# Tuning a minibinder against an ArpU family regulator

The target was an ArpU family phage transcriptional regulator from Bacillota: MQTDLNLDIDCLKTARKVTEFLEKKLDRYLALSGKQRFDLKSPGMDGMPKAPSHGNGSESRMLNIWLAEEVVDCVGCAMRNMTKESQRILLSRYSDQMLTYNIARELSISSSTYSRKQEKALCEFADRFEFQLVKHGIHTEIEDLHVYPDEE

The starting design was a 93-residue helical minibinder: SRMERLARELAEELGKAFIKFVKENPEDVVAYIKGELDFTEFLNKILAAASDVIKEQVKNWKTKEEKKLFYRLVRTRIIYLIFKLEEAVEALQ

This is the structural model for those sequences.
Amino acid sequence: MQTDLNLDIDCLKTARKVTEFLEKKLDRYLALSGKQRFDLKSPGMDGMPKAPSHGNGSESRMLNIWLAEEVVDCVGCAMRNMTKESQRILLSRYSDQMLTYNIARELSISSSTYSRKQEKALCEFADRFEFQLVKHGIHTEIEDLHVYPDEE
Amino acid sequence: SRMERLARELAEELGKAFIKFVKENPEDVVAYIKGELDFTEFLNKILAAASDVIKEQVKNWKTKEEKKLFYRLVRTRIIYLIFKLEEAVEALQ
């Protein structure tokens, strides 16, 4: 028996929120961490991140850099640990920055089929990213990308 | 605080529901570990199995903002428990 509105996500709205995150908010984290979008395909290179400390203004800047490093790592890990088709779509789109037309052509699918597959991939990403945020211990610092039917 | 107490209580009840799920559905756990059941499918099975606990616990969360936090805490707690299951399985290998 499927639980109703409380546990099911609105996949269309979730995919839109994930898109906004990957297209806009991620750029800020990449800039703070000194990473590029192509780094999302690779395992982390920095070794262990520094633990955050509570302190004055200069330590707040270090905390922001530390968090950005963790977020970028979570994004990369989430994308690399998705189902293979979803992984190919999201890495092509958001790591390699390919135009959607070219991705659909490489997959030999129509644009409408690509759009549905991308939406599914974005919804999968919301769960995969949350898993990584929990694993990295930062899920309380990052806005939830899931949208539920009664979000308003 | 009230919200901290409610969150701790929720985590405890979800933990019990998770253990019950694992004991009652070993085939799903094995399928997940083998990669035959994907993460999202496994997570949704656990959420469905915990629905009675979730429905009871949400009664104590009053405002729309509190309920939004509640559903995030439910999902994140179960994801955390899946992570701990994976760690336990890896330690056995």

The site combined a helical surface, where the target's acidic D127 and E130 lay beside hydrophobic F131 and V134, with loops carrying L5, L7, Y148 and more acidic residues. The binder met it with helices 3 and 4.

All structures and effects here are a model's predictions, plausible but unverified by experiment. Each mutant was built from and compared with the parent, meaning the best design so far.

## Mutant 1: K68N and R75W

The predicted effect of K68N with R75W on affinity was detrimental. In the parent, both positions on helix 4 formed salt bridges, K68 with target E151 and R75 with target D127. R75 also hydrogen-bonded to the target's Y148 and L7 backbone. The mutant could not be placed reliably, so any cost from losing those bonds remained an inference.

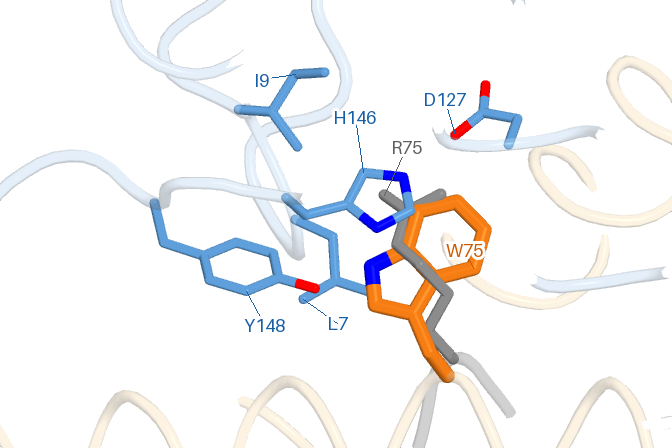
R75W near target L7, D127 and Y148, with the old side chain gray, the new one orange and target residues blue. Throughout, dashed lines are the polar contacts of just the one model drawn; the text follows the consensus of the predictions, so the two can differ.

## Mutant 2: K64H and R72Y

The sequence containing K64H and R72Y was predicted to bind about as tightly as the parent, which was kept. Binder K64 had only grazed the target. Tyrosine at 72 still packed against target D144 but gave up arginine's salt bridge to E130 and hydrogen bonds to the H139 and I142 backbones. Those bonds were apparently dispensable here.

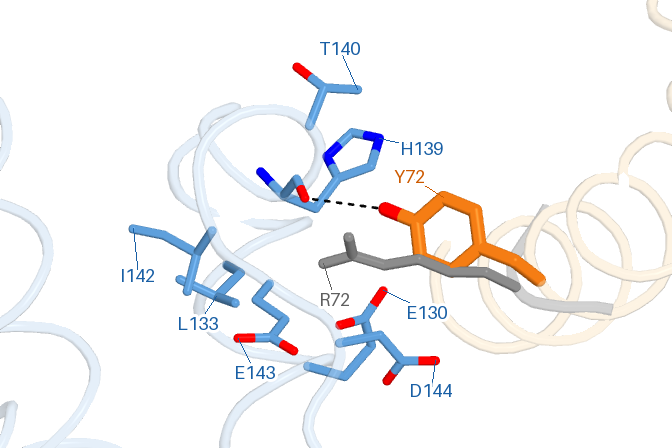
R72Y beside target E130, H139, I142 and D144.

## Mutant 3: V58K and F83W

Compared with the parent, V58K with F83W was predicted to enhance affinity greatly. On helix 3, V58 had made no lasting contact, whereas lysine formed a salt bridge with target D150. On helix 4, the larger ring of W83 kept phenylalanine's contact with target K135 and also covered F131. Either could have driven the gain, and both were carried forward.

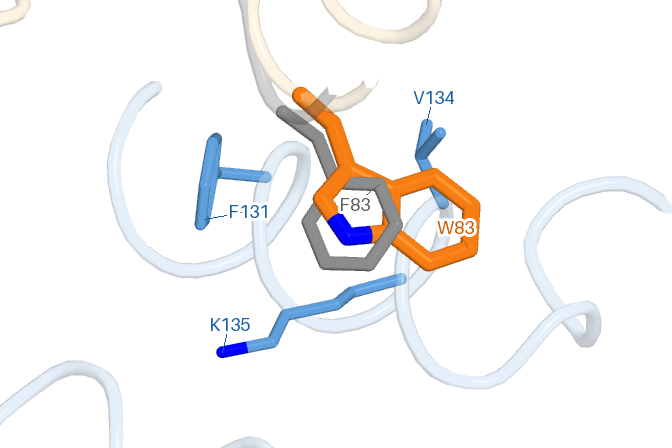
F83W beside target F131, V134 and K135.

## Mutant 4: L43V and E86M

With L43V and E86M, affinity was expected to decrease. Binder position 43, on helix 3, only brushed target D127 before and after, while methionine at 86 lost glutamate's faint contact with target F131. These small differences did not explain the drop.

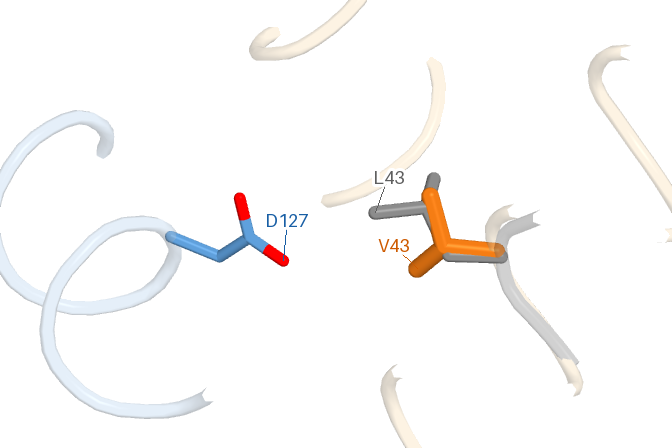
L43V near target D127, with the parent overlaid on the mutant's pose.

## Mutant 5: K58H and R72K

K58H with R72K registered as probably neutral for predicted affinity, and neither was kept. Binder H58 traded a salt bridge to target D150 for packing against L5. Binder K72 retained the salt bridge to target E130 without arginine's hydrogen bonds to the backbone, again suggesting that position 72 was forgiving.

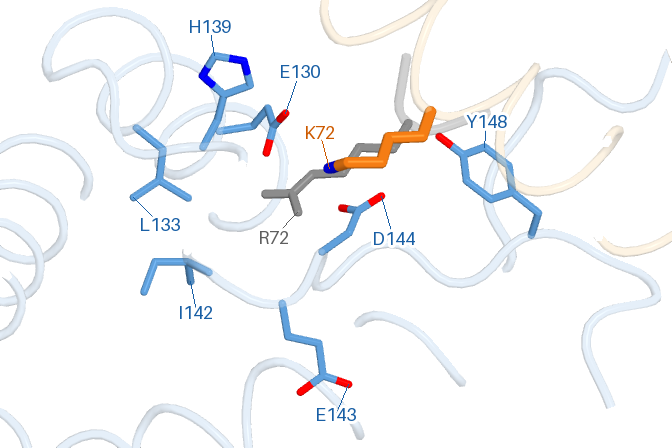
R72K among target E130, H139, I142 and D144.

## Mutant 6: A11F and I79N

With A11F and I79N, the modelled complex seemed more loosely bound. Binder position 11, on helix 1, made no stable target contact in either form. On helix 4, I79 had rested against target E130, F131 and V134. Asparagine kept F131 but shifted to D127, hydrogen-bonding to its backbone. The amide may have suited this spot poorly, or bulky F11 may have disturbed the binder itself.

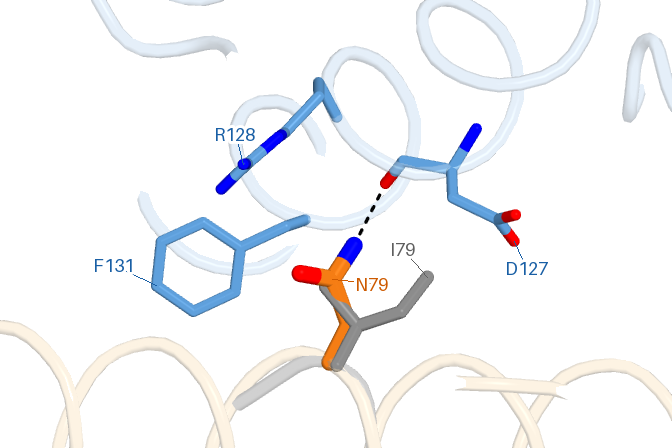
I79N near target D127, R128 and F131, with the parent overlaid on the mutant's pose.

## Mutant 7: Y71R and R75E

The computed effect of Y71R with R75E on affinity was unfavorable. On helix 4, Y71 had touched target N6, L7 and Y148 and hydrogen-bonded to D150. Arginine there met L5 and Y148 and formed a salt bridge with D150. Binder E75, however, put a negative charge near the target's D127, E130 and D144, making repulsion the likelier culprit.

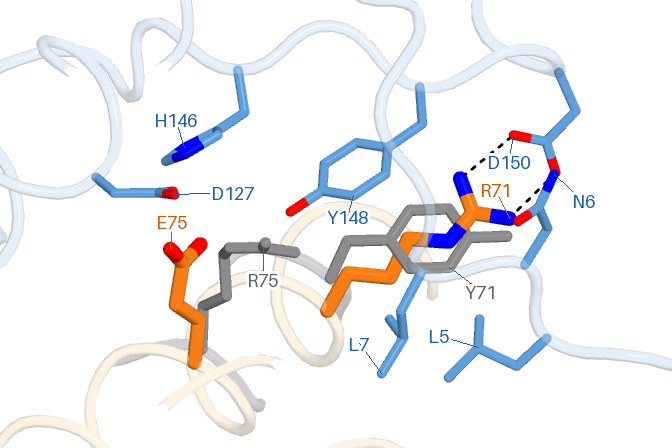
Y71R and R75E with target L5, L7, D127, Y148 and D150.

## Mutant 8: L43H and R75F

The sequence carrying L43H and R75F bound more loosely in the model. Binder H43 lost leucine's light touch on target D127. Binder F75 lay against target D127, E130 and H146 but could not reproduce arginine's salt bridge or hydrogen bonds. A nonpolar ring was plausibly a poor neighbor for those carboxylates.

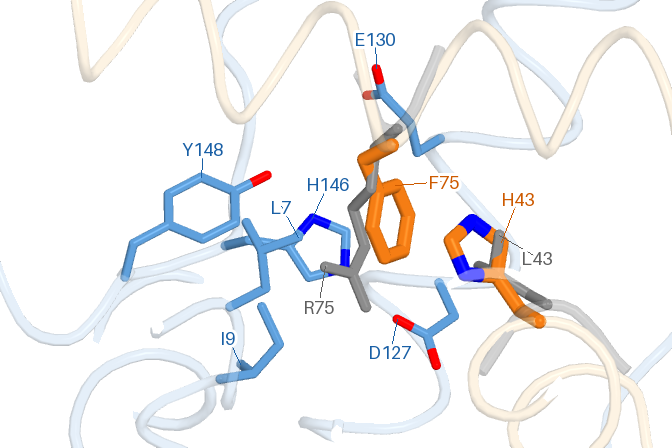
R75F and L43H with target D127, E130, H146 and Y148.

## Mutant 9: F39W and Y71M

F39W with Y71M was predicted to preserve the parent's affinity, and the parent stayed. On helix 3, W39 exchanged contact with target F131 for E124 and added a hydrogen bond to D127. Of tyrosine's target partners, binder M71 kept only L7. Gains and losses may have cancelled, or neither mattered much.

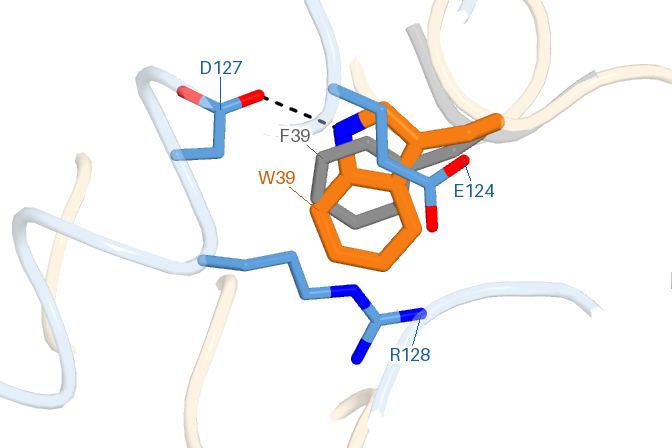
F39W beside target E124, D127 and R128, with the parent overlaid on the mutant's pose.

## Mutant 10: Y71L and R75A

Given Y71L and R75A, affinity was expected to stay put, so neither was adopted. Binder L71 touched only target Y148, and A75 lost all of arginine's contacts, leaving the result unexplained by the interface. Perhaps a small, helix-friendly alanine did little harm, or leucine compensated for it.

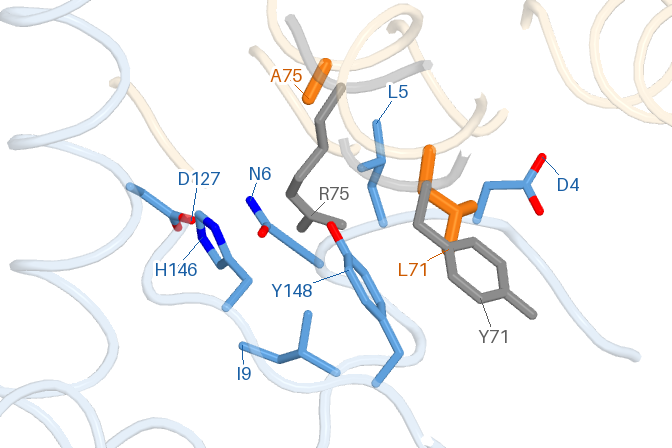
Y71L and R75A with target N6, D127, H146 and Y148.

## Mutant 11: R72S and R75G

R72S with R75G was flagged for a large predicted loss of affinity. The parent's arginines had paired with target E130 and D127, and the mutant had no dependable binding arrangement. Removing both charges may have left the acidic patch unanswered, while glycine could also have loosened helix 4.

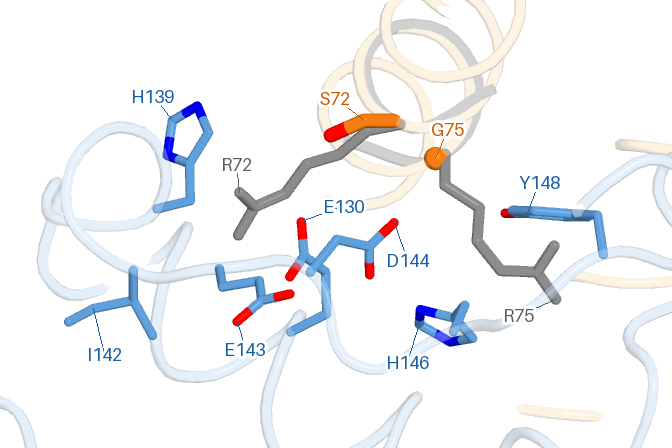
R72S and R75G near target E130, H139, D144 and Y148, with the mutant overlaid on the parent's pose.

## Mutant 12: N44L and T76L

With N44L and T76L, the modelled complex seemed just as tightly bound, leaving the parent in place. Binder position 44 made no consistent target contact either way. Leucine at 76 kept threonine's contact with target H139 and swapped V134 for E130, apparently an even trade.

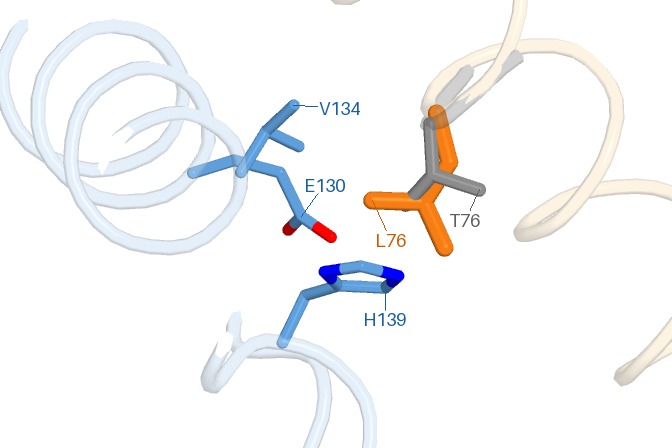
T76L beside target E130, V134 and H139.

## Mutant 13: I54V and R75E

The predicted effect of I54V with R75E on affinity was severely detrimental. On helix 3, I54 had packed against target L5 and L7, and shortening it may have weakened that packing. Glutamate at 75 probably faced the target's acids again, although the mutant's placement was too uncertain to show its contacts.

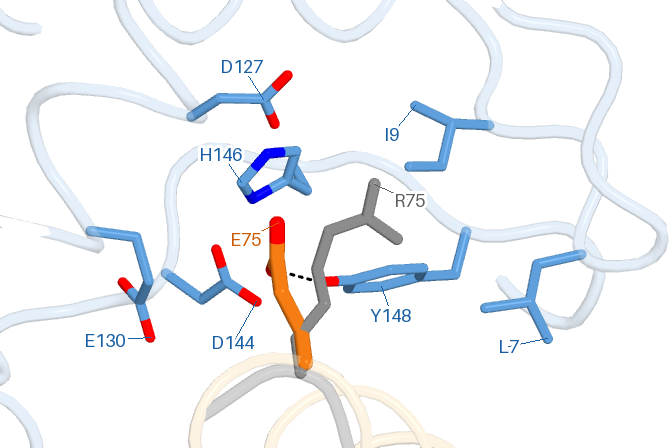
R75E with target D127, E130, D144 and H146.

## Mutant 14: Y71L and I79S

The sequence containing Y71L and I79S was predicted to bind much more tightly and became the parent. Binder L71 kept target L7 and Y148, both suitable partners for a hydrophobic side chain, while S79 gave up isoleucine's packing and merely skimmed target D127 and F131. Elsewhere, binder Y32 gained contact with target T83 and a hydrogen bond to R128. The smaller side chains may have let the binder settle differently, but neither could be credited alone.

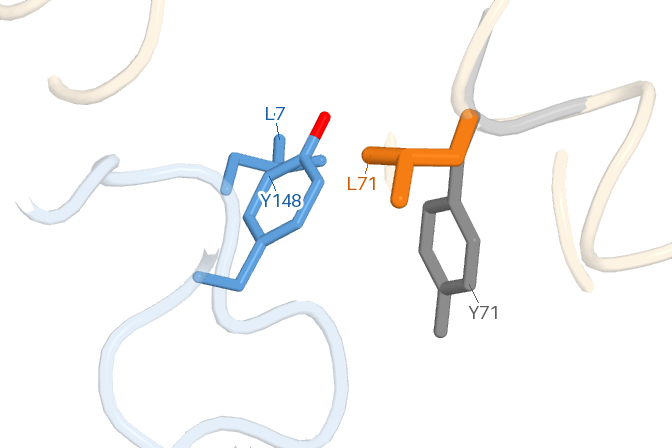
Y71L beside target L7 and Y148, with the parent overlaid on the mutant's pose.

## Mutant 15: K58L and L71R

Relative to that parent, K58L with L71R was predicted to enhance affinity, and both were kept. Binder K58 had by then only grazed target L5, whereas leucine packed against it. Binder R71 retained target L7 and Y148, reached L5, hydrogen-bonded to the N6 backbone and formed a salt bridge with E151. Its long stem and charged tip seemed suited to these hydrophobic and acidic loops, although binder I54 and K55 lost contact with target L5.

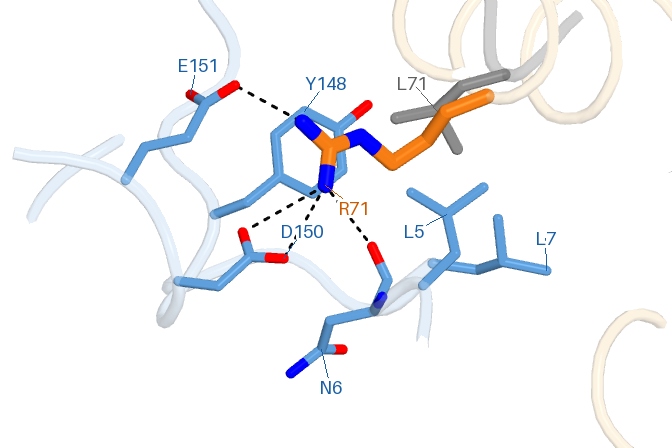
L71R among target L5, N6, L7, Y148 and E151.

## What the target wants from a binder

The best design overall was mutant 15: SRMERLARELAEELGKAFIKFVKENPEDVVAYIKGELDFTEFLNKILAAASDVIKEQLKNWKTKEEKKLFRRLVRTRISYLIWKLEEAVEALQ

It differed from the start by V58L, Y71R, I79S and F83W, had a confidently modelled interface and was predicted to bind far better.

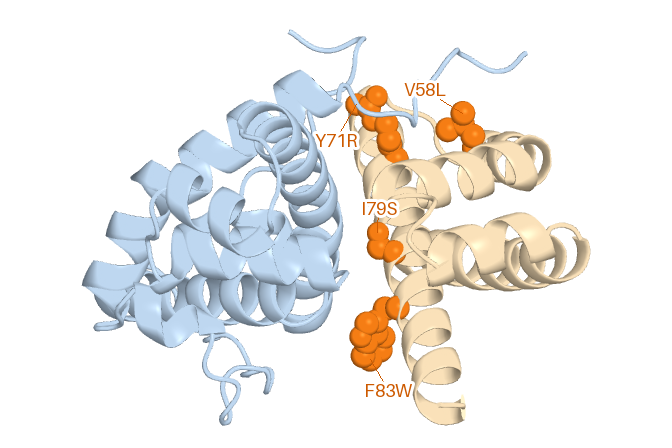
The whole final complex, with the target pale blue, the binder pale orange and side chains that differ from the start as orange spheres.

The predictions favored a positively charged helix 4 facing the target's acids, with binder R75 at D127, R72 at E130 and D144, and R71 at E151. Position 72 tolerated lysine or tyrosine. Position 75 looked more demanding: every mutant with an acid, an aromatic ring or glycine there fared worse, and only alanine, paired with Y71L, broke even.

Around those charges, the predictions favored hydrophobic packing, with binder L47, I54 and L58 against the target's L5 and L7 loop, F39 along its helical surface and W83 on F131. At binder position 79, small serine belonged to a much better mutant and asparagine to a worse one, so polarity alone was no guide. Because replacements came in pairs, each preference remains an inference. The clearest things to avoid were negative charge or aromatic bulk at 75, and stripping the arginines from 72 and 75 together.